User: Which surface does the nanobody cover on this target, an HTH arsR-type domain-containing protein from Alphaproteobacteria?

Target: MGCRPSMGSSMQPITPLWEAAEATSVKLRAYAQRQRLMILINLLHGELSVHQLDDATHIGQPALSQQLAMLRSAQLVDSRREAKHVIYSLANDEVRNCVKQIETMFFTA

Starting nanobody: DVQLQASGGGSVQAGGSLRLSCVASQNVSDFTALGWYRQVPGSQRERVALILAKQPQVAGSVEGRFTISRDNAKNSIYLQMNNLKPEDSAVYYCRASSLNDYWGQGTQVTVSS

Co-folded model of the target and the binder:
């Protein structure tokens, strides 16, 4: 017995709530991966170079670069060059607040 | 409403040790992250050590030399710094974080060769 999706949007009007929930779901998927969460939580506690992120997360290459690319594409992180290093940070205050809430809700002592 | 008081800085010759202390005005167990950061004039603050999810970690540049710890009974966070080098010279700031971030006032560490 397989699970088939119910009938599509032709049976449900596309409402403003439906569109907001879809957009939010897409954004939440960008957070919801173990390695990406480890990166985001570390960046909540200070800007870090790629080397420093690897030290803190132990993800290793090439996976670390791949996850950073995904986070940048999702606009969750920004980077800037500082001398010979690339420094990563959370993209904006909205993202910072979201990551902080995730930490306080789920990362208990 | 939360106060952090940093102390323990000073001048030391290379190879020496210092222990930084940071006393909080409330239980350090109330925070989700505790850390030490350092800053030289003209540079951004650098994360040196962090306790997150009860796991201590230190920056790679100080691994094997620095250790972060806490003492819940004394509401204190410590940074034990061994085998100090001139490049460790900076103002060191403690930080406690939960929904809000709280910073200590800083304590100067100066390492001479």
């Amino acid at each position: 017995m397989g699970c088939r999706p119910s009938m599509g949007s032709s049976m449900q009007p596309i409402t403003p709530l439906w569109e907001a929930a879809e957009a939010t779901s897409v954004k939440l998927r960008a957070y919801a991966q173990r390695q990406r969460l480890m990166i985001l939580i570390n960046l909540l506690h200070g800007e870090l170079s790629v080397h420093q992120l690897d030290d803190a997360t132990h993800i290793g290459q090439p996976a670390l670069s791949q996850q950073l690319a995904m986070l940048r594409s999702a606009q969750l992180v920004d980077s800037r060059r500082e001398a010979k290093h690339v420094i990563y940070s959370l993209a904006n205050d909205e993202v910072r607040n979201c990551v902080k809430q995730i930490e306080t809700m789920f990362f208990t002592a | 409403d939360v106060q952090l008081q940093a102390s323990g800085g000073g001048s030391v010759q290379a190879g020496g040790s210092l222990r930084l202390s940071c006393v909080a005005s409330q239980n350090v167990s109330d925070f989700t992250a505790l850390g030490w950061y350092r800053q030289v004039p003209g540079s951004q603050r650098e994360r040196v050590a962090l306790i997150l999810a009860k796991q201590p970690q230190v920056a790679g540049s100080v691994e094997g030399r620095f250790t972060i710890s806490r003492d819940n009974a004394k509401n204190s966070i410590y940074l034990q710094m061994n085998n100090l080098k001139p490049e460790d010279s900076a103002v060191y700031y403690c930080r406690a974080s939960s929904l809000n971030d709280y910073w200590g006032q800083g304590t100067q560490v100066t390492v001479s060769s």

Model: It covers two stretches, around the target's His45 and from Lys100 to Ala109. The binder's Ala33, Leu50 and Leu52 rest against His45, while CDR3 meets Lys100 and Thr104. Numbering is sequential along each chain, with no antibody scheme. All structures and outcomes here are computed, not measured.

User: What does S98D/L99F do in CDR3?

Model: Predicted binding is about the same. Phe99 touches the target's Gln101 and Thr104 and replaces residue 98 in a backbone hydrogen bond to Lys100, but the binder's Asp101 loses its salt bridge there. These effects may cancel, and the starting design remains the incumbent.

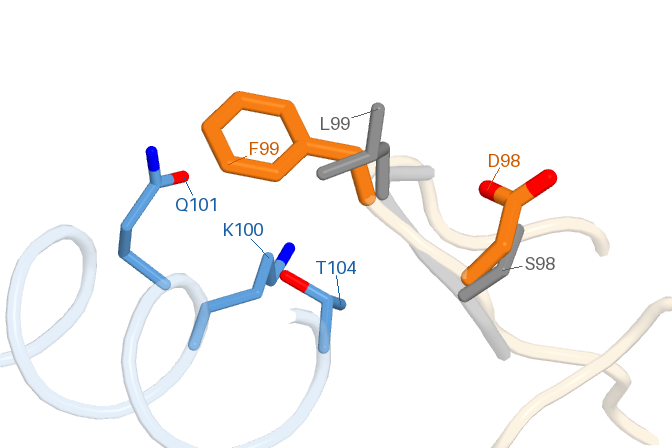
S98D/L99F beside the target's Lys100, Gln101 and Thr104, with old side chains gray, new ones orange and target residues blue. Dashes in these pictures mark polar contacts in a single prediction; some don't hold up in repeat predictions, and the text doesn't count them.

User: And S97L?

Model: It is computed to be unfavorable. Leucine cannot keep serine's hydrogen bond to the target's Lys100, which may be why the mutant has no reliable pose.

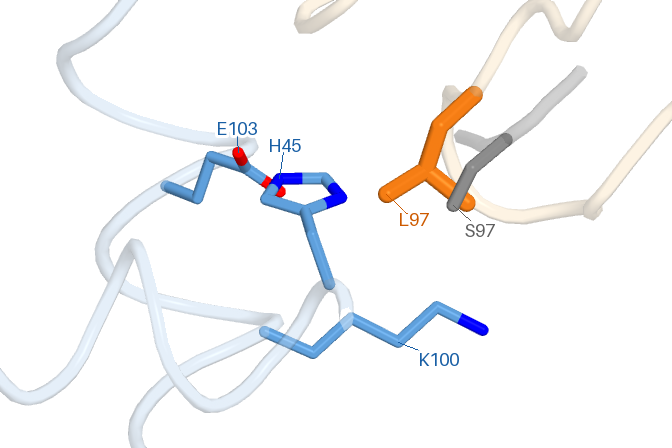
S97L with the target's His45, Lys100 and Glu103.

User: How about S98I?

Model: The calculation disfavors it, and placement becomes uncertain. Ser98 bonds to the target's Lys100 through its backbone, which branched isoleucine may strain.

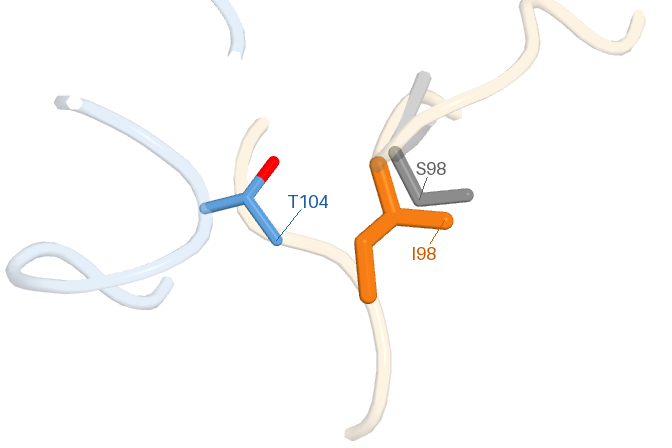
S98I with the target's Thr104.

User: What about Q55N in CDR2?

Model: It is computed to be neutral and is not kept. Neither amide makes lasting contact with the target.

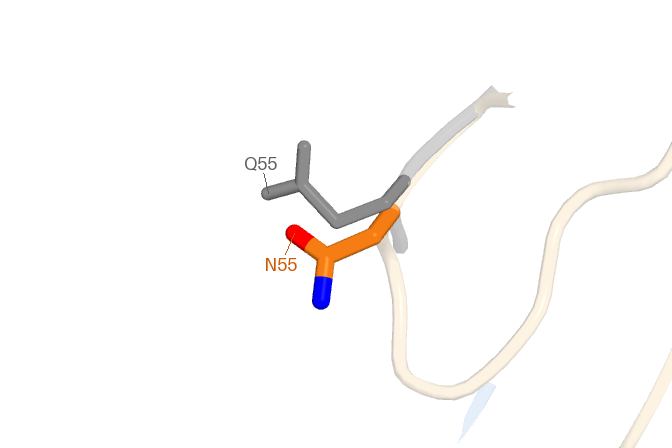
Q55N, with no target residue near enough to draw.

User: And L50K/D101S?

Model: Predicted binding is weaker, with no dependable pose. The pair puts a charge where Leu50 meets the target's His45 and removes the salt bridge to Lys100. Either could be responsible.

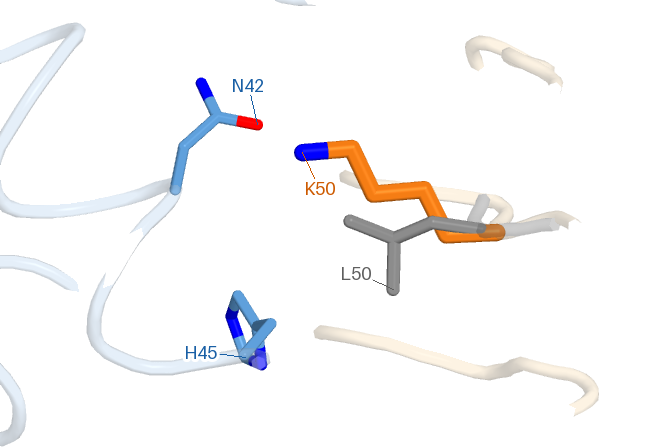
L50K laid onto the earlier design's pose, with the target's Asn42 and His45.

User: How does A53Y/L99S fare?

Model: It is predicted to strengthen binding and becomes the incumbent. Unlike alanine, Tyr53 in CDR2 reaches the target, lying against Phe107 and hydrogen-bonding to Glu103, which loses its bond to the binder's Thr32. Ser99 only grazes Thr104, where leucine sat snugly. This mutant alone cannot show which change helps.

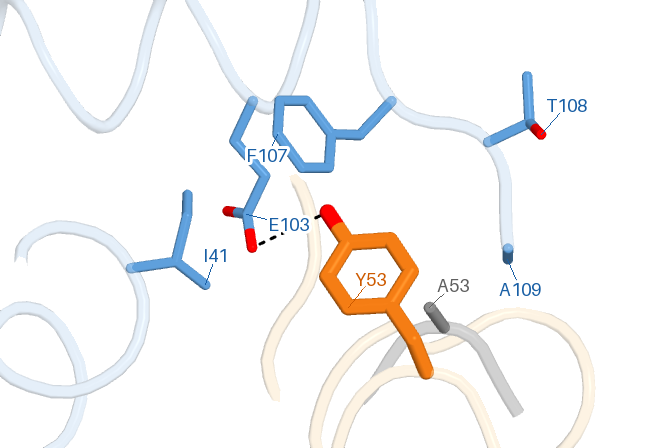
A53Y with the target's Ile41, Glu103 and Phe107.

User: What about K54F/S97L?

Model: This mutant is far less likely to bind, by the model, and has no trustworthy pose. Lys54 has no stable contact to lose, while Leu97 again removes the bond to the target's Lys100. Phenylalanine's share is unclear.

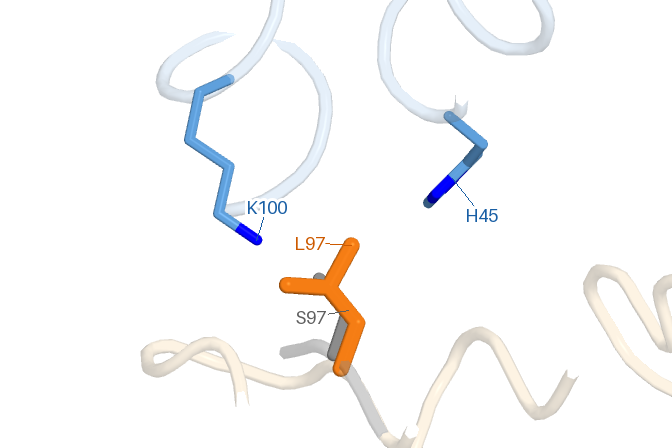
S97L with the target's His45 and Lys100.

User: And the reversal, Y53A?

Model: Predicted binding barely moves. Tyrosine's contacts go, but the binder's Thr32 regains the target's Glu103, and Lys54 touches Ala109. This suggests that L99S supplies much of the earlier gain, though the contacts do not explain how. The incumbent keeps Tyr53.

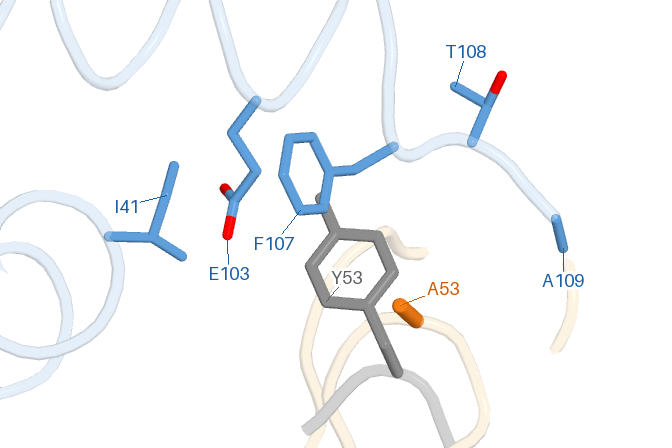
Y53A with the target's Ile41, Glu103 and Phe107.

User: What does S97Y do?

Model: The calculation favors it, making it the incumbent. Serine's bond to the target's Lys100 gives way to a ring lying against His45 and Lys100 and a hydrogen bond to Glu103. Bridging both stretches apparently outweighs the loss of backbone bonds involving the binder's Arg47 and Ser98.

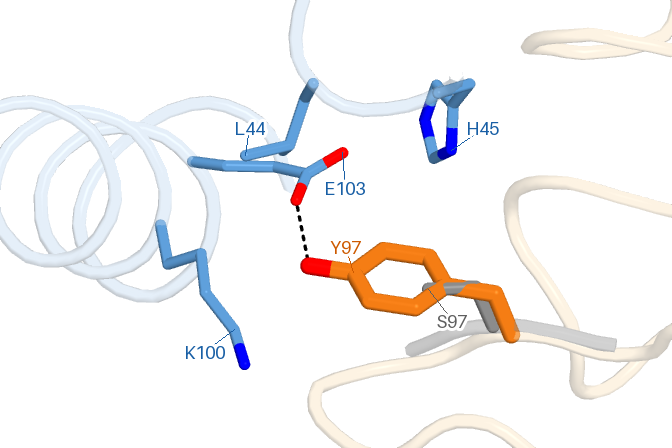
S97Y with the target's His45, Lys100 and Glu103.

User: And Y97R?

Model: Predicted binding is much weaker, and no convincing pose emerges. Arginine could pair with the target's Glu103, but it gives up the aromatic ring and probably brings positive charge too near Lys100.

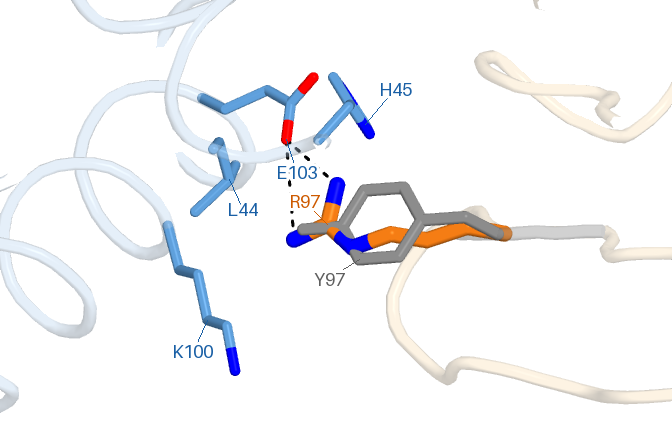
Y97R with the target's His45, Lys100 and Glu103.

User: How about Y53W?

Model: It is computed to make little difference, so tyrosine stays. Tryptophan keeps the target's Glu103 and Phe107 and trades Ile41 for Thr108, while the binder's Tyr97 loses its bond to Glu103. The larger ring seems to bring no net benefit.

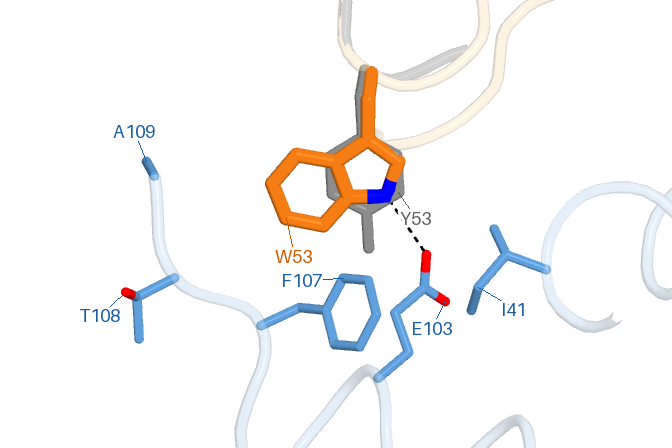
Y53W with the target's Ile41, Glu103, Phe107 and Thr108.

User: What about Q55E/S98W?

Model: The pair is computed to be favorable and becomes the incumbent. Two positions with no lasting contact now engage the target: Glu55 hydrogen-bonds to His58, and Trp98's broad ring covers Glu103, Thr104 and Ala109. The binder's Thr32 also meets Ala109. Either change, or both, may account for the gain.

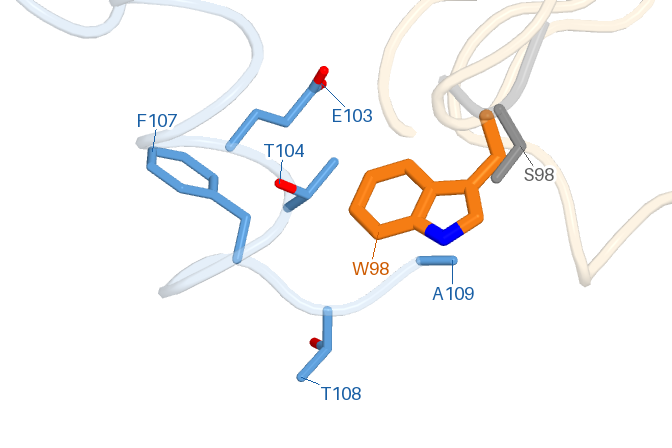
S98W with the target's Glu103, Thr104 and Ala109.

User: And S29M/W98K?

Model: It is predicted to weaken binding. Met29 in CDR1 loses serine's faint contact with the target's Ala109, and Lys98 merely brushes that residue. The binder's Ser99 gains a bond to Thr104, but its Arg47 loses one to His45. Losing tryptophan's coverage is a plausible cause, though not an isolated one.

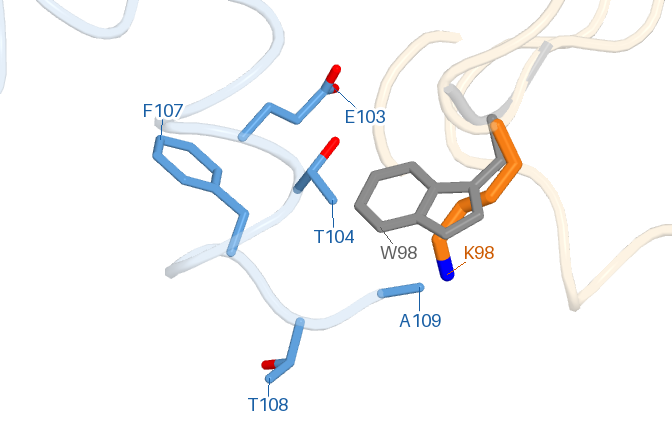
W98K with the target's Glu103, Thr104 and Ala109.

User: What does L52Y do in CDR2?

Model: The calculation strongly disfavors it, leaving the pose unresolved. Leu52 nestles against the target's Ile41, Asn42 and His45, where tyrosine is probably too large.

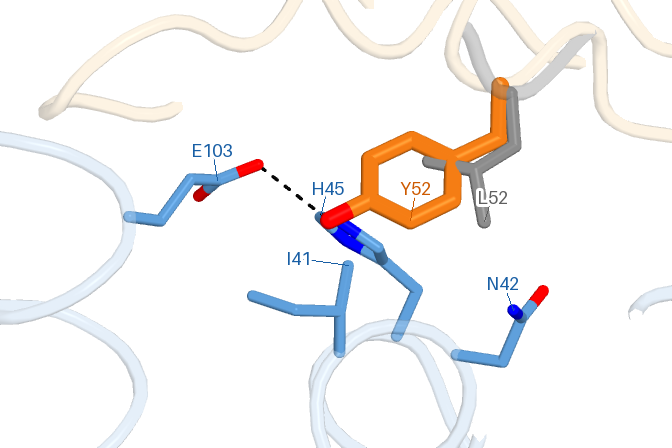
L52Y with the target's Ile41, Asn42 and His45.

User: How does Y53A/K54R fare?

Model: Predicted binding is far weaker. The binder shifts, with both new residues making backbone bonds to the target's Thr108 and Arg54 touching Ala109. Tyrosine's contacts vanish, as do the bonds from the binder's Glu55 to His58 and Gln57 to Asn42. Y53A is neutral in an earlier background, so arginine may be the cause, or Tyr53 may now matter more.

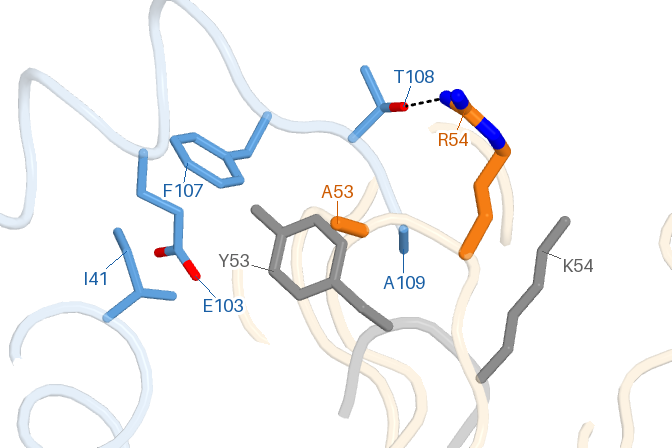
Y53A/K54R with the target's Phe107, Thr108 and Ala109.

User: And T32W in CDR1?

Model: It is computed to be strongly unfavorable. Residue 32 moves from the target's Ala109 to Glu103, the binder's Trp98 loses Glu103 and Thr104, and its Ala33 leaves His45. The two tryptophans probably compete for space.

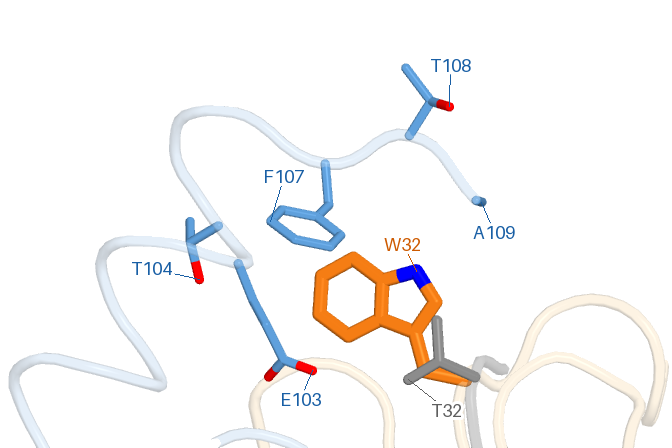
T32W with the target's Glu103, Thr104 and Ala109.

User: Which design is best overall?

Model: The incumbent, carrying A53Y/Q55E/S97Y/S98W/L99S. Its predicted binding is far stronger than the starting design's, with moderate confidence in the interface.

Final nanobody: DVQLQASGGGSVQAGGSLRLSCVASQNVSDFTALGWYRQVPGSQRERVALILYKEPQVAGSVEGRFTISRDNAKNSIYLQMNNLKPEDSAVYYCRAYWSNDYWGQGTQVTVSS

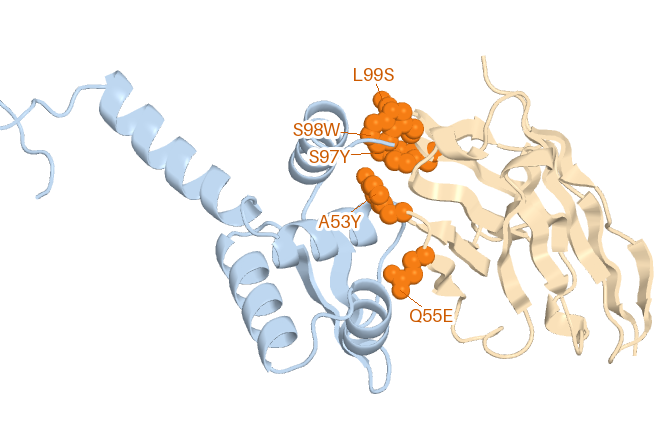
The final complex, with the target pale blue, the binder pale orange and side chains differing from the start as orange spheres.

User: What does this target want from a binder?

Model: The predictions favor enclosing the target's His45 with the binder's Ala33, Leu50 and Leu52, plus hydrogen bonds from Arg47 and Arg95. Tyrosine at binder position 97 has the clearest support, linking His45 to Lys100 and Glu103. Trp98, covering the target's Thr104 and Ala109, and Glu55, bonding to His58, are favored as a pair. Serine appears to suit binder position 99, while 53 accepts tyrosine or tryptophan against the target's Phe107.

On the binder, the predictions argue against large rings at 32 and 52, leucine or arginine at 97, and isoleucine at 98. Lysine at 50 or 98 and replacements for Lys54 are also suspect, though seen only alongside other changes.